Target, a bacterial DUF3368 domain-containing protein: MRVICNTSPLILLAKIRRLDLLDQLYYKVSIPSSVLKEVEAKPGKETELIQSLLQRQKFQLRQATKRTLEELPPGLGAGEREAIALALETRANLVALDDQQGRHIARERGLSVTGTIGILIEARQKGMIPSVRCELDRLIEVGMWVHEVFYHRILQEFGE

Starting design, an 80-residue minibinder: DELYRRLEKNFAGASPEARKDFKRMYRSLKKELKKAGLSEEEIDRKLEEFGEVSADGASIFKDPKARIEMYRSMFDHLAQ

The predicted pose of the binder on its target:
């Protein structure tokens, strides 16, 4: 499975120290150039972790063509726009986006969409993490908003 | 219904069953909220919340049973 990863999933997984899940779940991970720029605009521990990830062969920095970027509707952040453009150009299997508008546009274009929570759920289903509750609680602690009903439904699904 | 059409777009990649179930639950919820005497603004806010969370659930929970449980949980939360 090939995935193109936007800024939010990278930062959140870095903050909860679970960037390893990207390596475990996916054959190839593409990071758009604009996403890396967004990450580097806010220097911190997460920035260093994400930069070191790019030293691994499975993780590749990529840039979408100007043509594909211009074909997408307005209202997308730079990272989201390039992630969707790259997915369209490369026939990527999956794009990881957390924002509703970006997810909507990707789905309209026929792309498969996941996000930070979807990555955790897949990891739990494959036995790569022992508890989805622990990871969700860490996400909330580092500032991700998770709808309360969605949180409880996820835990119920896994008997947690 | 302009709100429904906007929210329905989030289900473009979902199965026909997932979209059909969402439509049924949306209509039922709207009816319940009107019956409860909520303002049009509050009804729209709750319906928008229902649609957004349900679309995320449909994207993540591929099993039809888990997806229906997600819709039902949101319906119950918003109707009460």
């Amino acid at each position: 499975m090939r995935v193109i990863c936007n800024t939010s999933p990278l930062i959140l997984l870095a903050k909860i120290r679970r960037l390893d899940l990207l390596d475990q779940l996916y054959y190839k991970v593409s990071i758009p150039s604009s996403v890396l720029k967004e990450v580097e605009a806010k220097p911190g521990k997460e920035t260093e972790l994400i930069q070191s990830l790019l030293q691994r062969q499975k993780f590749q920095l990529r840039q979408a063509t100007k043509r594909t970027l211009e074909e997408l509707p307005p209202g997308l952040g730079a990272g989201e726009r390039e992630a969707i453009a790259l997915a369209l150009e490369t026939r990527a299997n999956l794009v990881a986006l957390d924002d509703q508008q970006g997810r909507h546009i990707a789905r309209e274009r026929g792309l498969s969409v996941t996000g930070t929570i979807g990555i955790l759920i897949e990891a739990r289903q494959k036995g790569m993490i022992p508890s989805v509750r622990c990871e969700l609680d860490r996400l909330i602690e580092v500032g991700m908003w998770v709808h309360e009903v969605f949180y409880h439904r996820i835990l119920q699904e896994f008997g947690e | 219904d302009e709100l429904y059409r906007r929210l329905e777009k989030n289900f473009a990649g979902a199965s026909p069953e997932a979209r059909k179930d969402f439509k049924r639950m949306y209509r039922s919820l709207k009816k319940e909220l009107k019956k409860a005497g909520l303002s049009e603004e509050e009804i729209d806010r709750k319906l928008e919340e229902f649609g957004e969370v349900s679309a995320d659930g449909a994207s993540i929970f591929k099993d039809p049973k888990a997806r229906i449980e997600m819709y039902r949980s949101m319906f119950d939360h918003l109707a009460q």

The site is mostly helical. One side is polar and largely basic, with target Gln100, Arg103, His104 and Arg107 near a loop from Gly110 to Val113. The other has an apolar patch of Ile121, Val149, Phe150 and Ile154, bordered by His147, Glu148, Arg153 and Glu157. Binder helices 1 and 3 meet the polar side, while helix 3, the following loop and helix 4 cover the patch. Every residue named from 100 upward is the target's, and all lower numbers are the binder's.

All structures and binding effects reported here are predicted rather than measured. Each variant is built on and compared with the reference, the best design so far, which is initially the starting design.

The M74Q/H77V variant is predicted to bind far less tightly than the reference. In helix 4, Met74 rests against target His147 and Val149, while His77 touches Val149 and hydrogen-bonds to Glu148. The variant cannot be placed reliably on the target. Glutamine makes an apolar contact polar and valine cannot form the hydrogen bond, so either edit could be responsible.

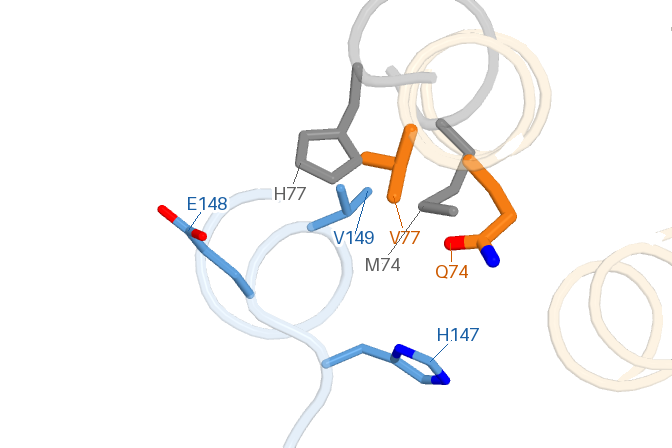
M74Q/H77V near target His147, Glu148 and Val149, with old side chains in gray, new ones in orange and target residues in blue. Dashes in these pictures mark polar contacts in a single prediction; some don't hold up in repeat predictions, and the text doesn't count them.

If S73L is made, the binder is expected to bind much worse. Ser73 in helix 4 lies against target Arg153, and leucine does too, so the contacts do not explain the loss. A bulky apolar group may fit poorly beside this charged side chain.

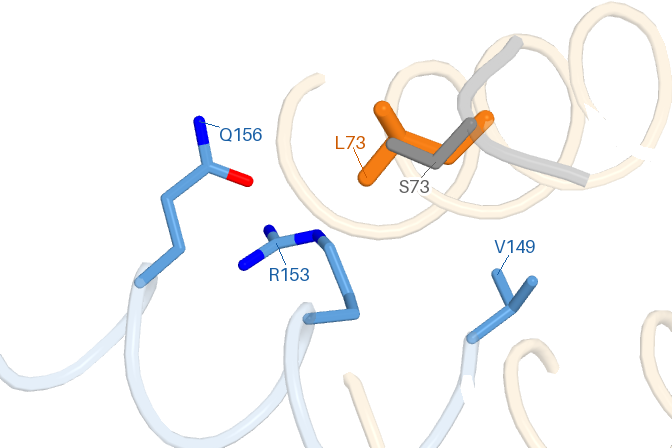
S73L with target Val149, Arg153 and Gln156.

Our model estimates that F61Y sharply diminishes binding. Phe61, in the loop after helix 3, leans on target Ile154 and Glu157, whereas the tyrosine variant has no dependable bound structure. The only addition is a hydroxyl, which suggests little tolerance for extra length or polarity at the ring's tip.

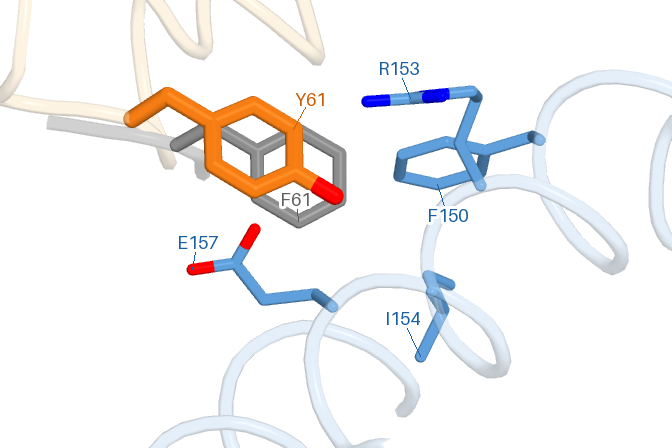
F61Y with target Phe150, Arg153, Ile154 and Glu157.

For predicted binding, N10H/D56S is very harmful. Asn10 in helix 1 hydrogen-bonds to target His104. Asp56 in helix 3 hydrogen-bonds to Gln100, forms a salt bridge with Arg103 and touches Phe150. The variant's position on the target is uncertain; removing an acid from this basic surface is a plausible cause, though the histidine may contribute.

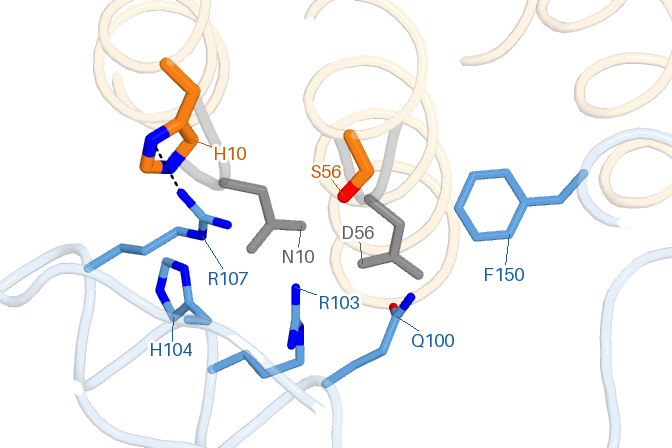
N10H/D56S with target Gln100, Arg103, His104, Arg107 and Phe150.

The V53A/A55G variant binds far less tightly than the reference in the prediction. In helix 3, Val53 sits against target His147 and Phe150, while Ala55 only grazes Arg107. No convincing complex emerges. Alanine offers less apolar surface and glycine tends to destabilize helices, so both edits may cost something.

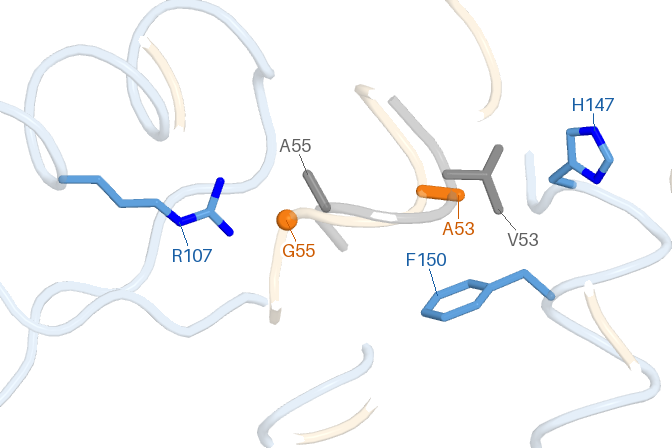
V53A/A55G laid onto the reference's bound structure, with target Arg107, His147 and Phe150.

With D56E, the binder is expected to bind better, and this variant becomes the reference. Glu56 keeps the contact with target Phe150 but lacks aspartate's bonds to Gln100 and Arg103, and Asn10 loses its packing against His104. These contacts do not account for the gain. Glutamate keeps the charge and generally favors a helix more than aspartate does, which may help.

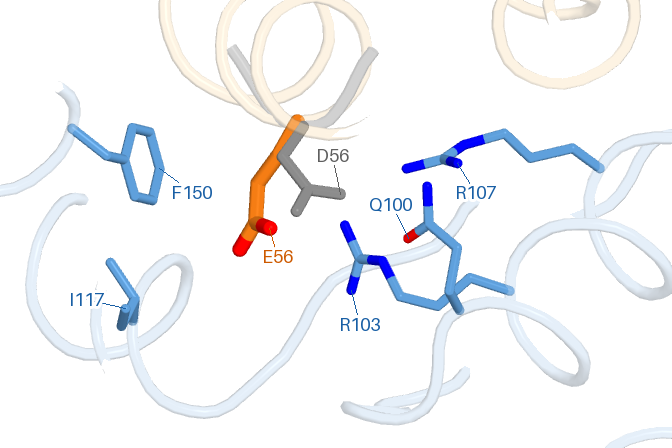
D56E with target Gln100, Arg103, Arg107, Ile117 and Phe150.

Our model estimates that N10D/S59E boosts binding, so both edits are carried forward. Asp10 preserves the hydrogen bond to target His104 and adds packing and a salt bridge with Arg107. In helix 3, Ser59 only skims the target in the reference, whereas Glu59 forms salt bridges with Arg103 and Arg107. Glu56 now reaches Arg103 and Val53 gains contact with Phe150, although Lys9 leaves His104. Charge complementarity probably drives the gain, but the share of each acid is unknown.

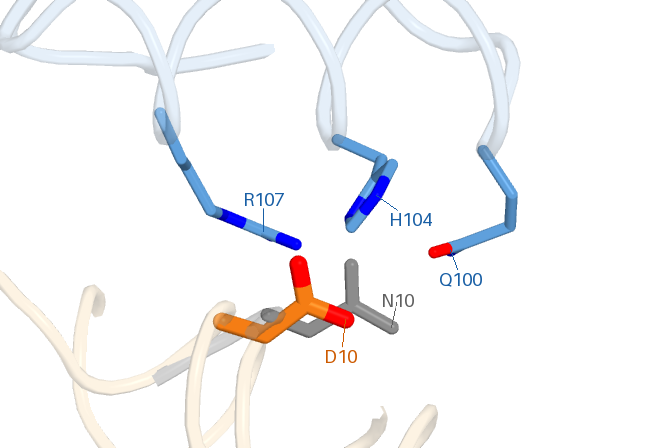
N10D with target Gln100, His104 and Arg107.

E52F/S73L is computed to be very harmful to binding. Phe52 in helix 3 settles against target Gln100, which Glu52 hardly reaches, and Leu73 again meets Arg153. Elsewhere, Glu56 gains a salt bridge to Arg107, and Phe61 and the Ala66 backbone engage Arg153. The added contacts leave the loss unexplained, but S73L is suspect because it also fares badly alone.

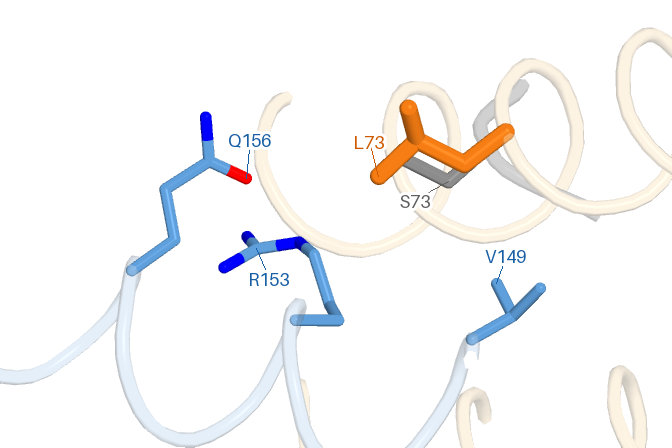
S73L with target Val149, Arg153 and Gln156.

The E56Q/F61M variant is predicted to bind much less tightly than the reference, and its binding mode is unresolved. Glutamine cannot keep the salt bridge that Glu56 makes with target Arg103 in the reference. Methionine replaces the rigid ring against Ile154 and Glu157 with a flexible chain. Either change could loosen the interface.

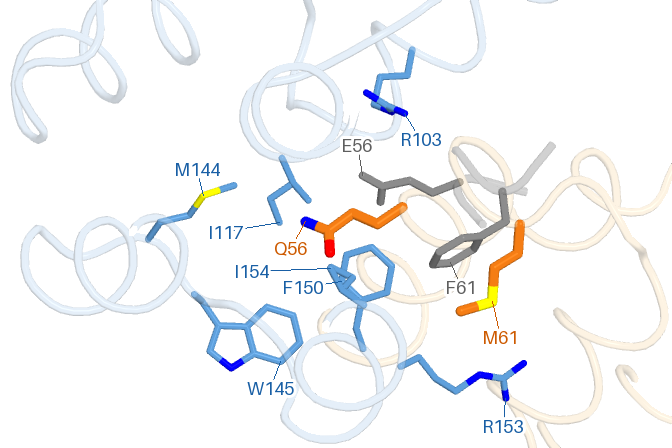
E56Q/F61M with target Arg103, Ile117, Phe150, Arg153 and Ile154.

If F61W/E69D is made, binding is expected to be far worse. Trp61 retains target Ile154 and Glu157, adds Phe150 and Arg153, and hydrogen-bonds to Glu157. Position 69 in helix 4 only brushes Arg153 with either acid. The contacts give no reason for the decline; the larger ring may strain the fit, or aspartate may weaken the helix.

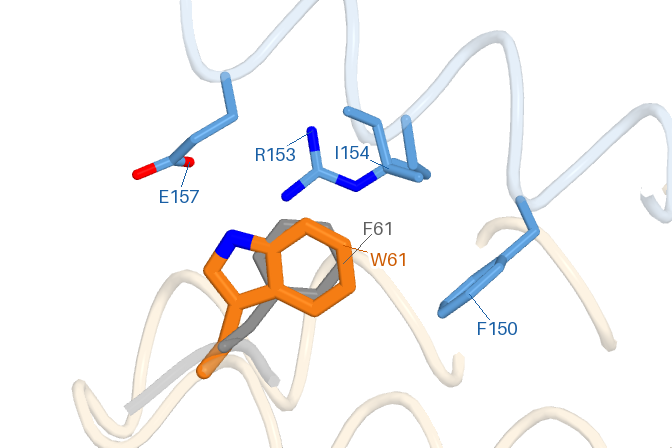
F61W with target Phe150, Arg153, Ile154 and Glu157.

Our model estimates that E59R/A66L greatly diminishes binding, and it gives no trustworthy placement for the variant. Arginine replaces the acid that bridges target Arg103 and Arg107, so repulsion is a likely factor. Leucine also adds bulk in helix 4, where Ala66 lies just within reach of Arg153 and Glu157.

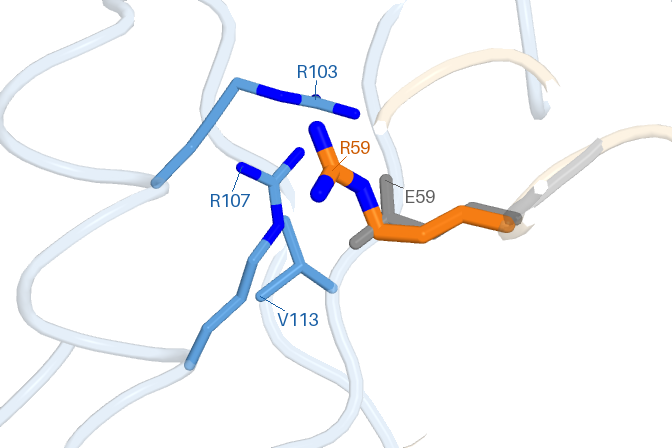
E59R laid onto the reference's bound structure, with target Arg103, Arg107 and Val113.

F61Y, made on the present reference, is again very harmful to predicted binding. Tyr61 keeps target Glu157 but loses Ile154, and Val53 loses Phe150, although Glu59 gains packing against Arg107. The hydroxyl may push the ring off the apolar patch. Together, the variants at position 61 suggest a site fitted to phenylalanine's shape and apolar character.

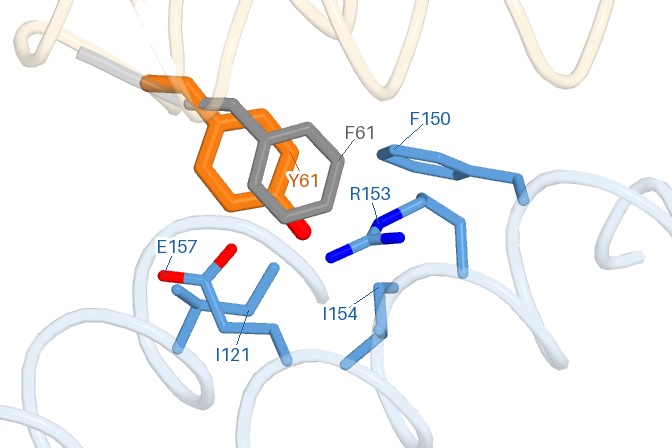
F61Y with target Ile121, Phe150, Arg153, Ile154 and Glu157.

The E49R/E56K variant is modelled as binding less tightly than the reference. In helix 3, Arg49 still touches target His147 but lacks the hydrogen bond made by Glu49. Lys56 keeps Phe150 and gives up Arg103. Asp10 and Ile60 lose some packing, while Phe61 and His77 gain some. Reversing these charges removes polar bonds and puts a base near the target's arginines, which probably explains the decline.

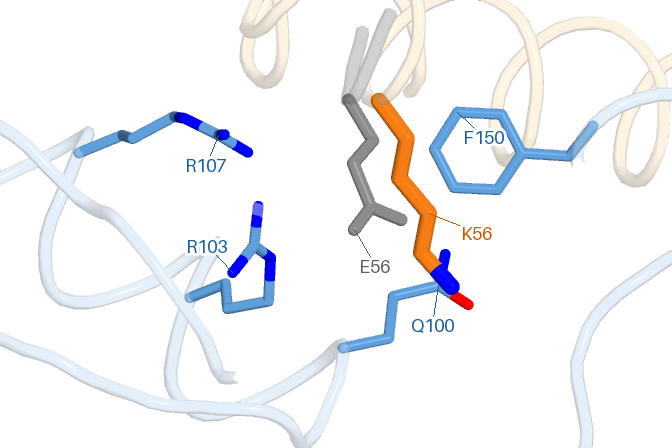
E56K with target Gln100, Arg103, Arg107 and Phe150.

With G13K/M70L, the binder is expected to bind better, and the reference takes both edits. Gly13, in the loop after helix 1, has no lasting target contact. Lys13 lies along target Gly110 and Leu111 and hydrogen-bonds to the Gly110 backbone. In helix 4, Leu70 keeps methionine's contacts with Phe150 and Arg153. Glu59 also gains Val113, and Ala66 gains Glu157. The new hold on the target loop may be the benefit, or the less flexible leucine may contribute.

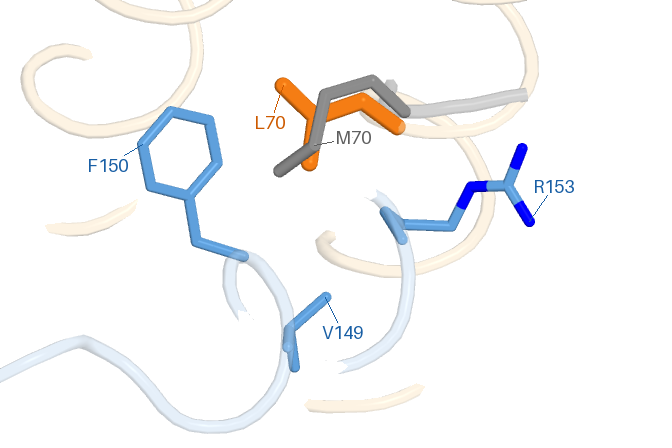
M70L with target Val149, Phe150 and Arg153.

Our model estimates that D10Q/V53Y diminishes binding. Gln10 hydrogen-bonds to target Arg107 and the His104 backbone, but cannot form aspartate's salt bridge. Tyr53 meets His147 and Phe150, as valine does. Lys13 loses its hydrogen bond to Gly110, and His77 gains packing against His147 as Glu49 loses it. The missing charge, the larger ring or both may shift the binder unfavorably.

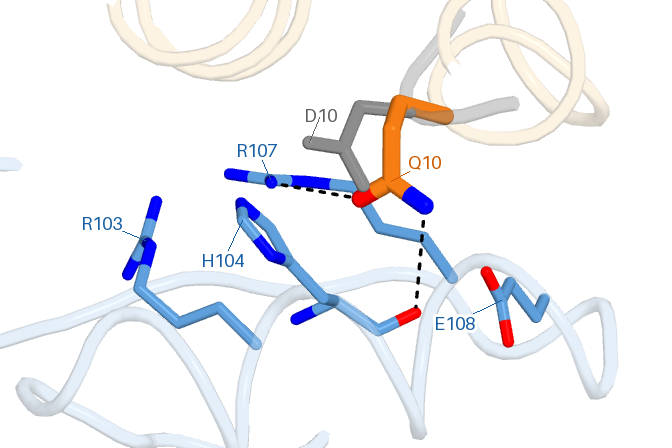
D10Q with target Arg103, His104, Arg107 and Glu108.

For predicted binding, A14Q/I60V is beneficial, and this variant becomes the reference. Loop position 14 makes no persistent target contact with either side chain. At the end of helix 3, Val60 keeps target Ile121 and Phe150 but gives up isoleucine's contact with Gly118. Phe61 now reaches Phe150, and Lys9 forms a salt bridge with Glu108. The smaller valine may let its neighbors seat better, although an indirect effect of Gln14 cannot be excluded.

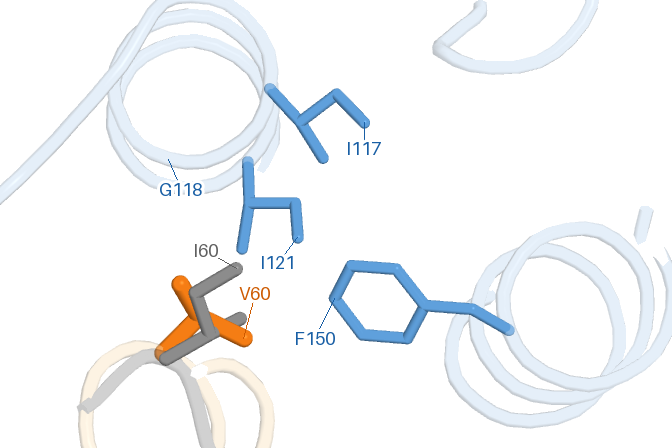
I60V with target Ile117, Gly118, Ile121 and Phe150.

The D10E/K13R variant is predicted to bind less tightly than the reference, although both edits conserve charge. Glu10 keeps the bonds to target His104 and Arg107, but its packing moves from Arg107 to His104, while Glu59 packs closer to Arg107. Arg13 still touches Gly110 but loses Leu111 and the backbone hydrogen bond. Side-chain length and shape thus appear to matter here as well as charge.

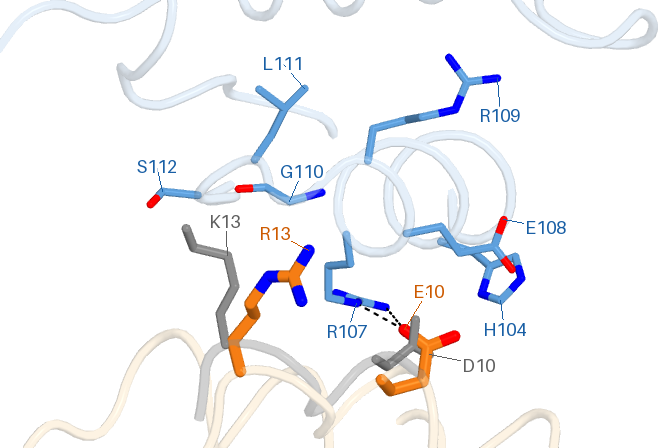
D10E/K13R with target His104, Arg107, Gly110 and Leu111.

If A66G/L70A is made, the binder is expected to bind far worse, and its location on the target becomes uncertain. Alanine is probably too short to replace Leu70 against target Phe150 and Arg153. Ala66 has only marginal contact with Glu157 in this reference, but glycine could destabilize helix 4.

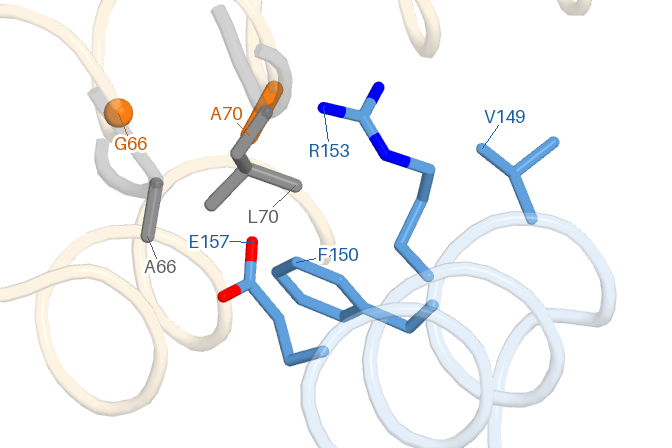
A66G/L70A with target Val149, Phe150, Arg153 and Glu157.

The best design overall carries N10D/G13K/A14Q/D56E/S59E/I60V/M70L. It is predicted to bind far better than the starting design, and its interface is modelled with confidence.

Final design: DELYRRLEKDFAKQSPEARKDFKRMYRSLKKELKKAGLSEEEIDRKLEEFGEVSAEGAEVFKDPKARIELYRSMFDHLAQ

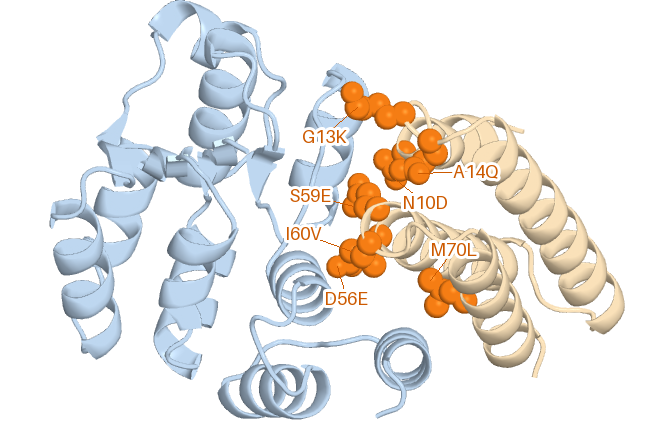
The whole final complex, with the target in pale blue, the binder in pale orange and side chains that differ from the start as orange spheres.

On the target's basic side, the predictions favor acids: binder Asp10 against His104 and Arg107, Glu59 between Arg103 and Arg107, and Glu56 beside Arg103 and Phe150. Variants that neutralize or reverse these charges all lose predicted binding, though each carries another edit. Lysines suit the margin, with Lys13 reaching the Gly110 backbone and Lys9 pairing with Glu108.

Around target Phe150, the predictions favor closely fitted apolar side chains: Val53, Val60, Phe61 and Leu70, with Met74 against His147 and Val149. Polar groups complete this side, with Glu49 hydrogen-bonding to His147, His77 to Glu148, and the small Ser73 lying beside Arg153.

The clearest things to avoid are tyrosine at position 61 and leucine at 73, each strongly disfavored on its own. Paired edits also argue, less directly, against other replacements of Phe61, alanine at 53 or 70, tyrosine at 53, and glycine within helices 3 and 4. On this target, the predictions reward matched charge and side-chain size more consistently than added bulk or extra contacts.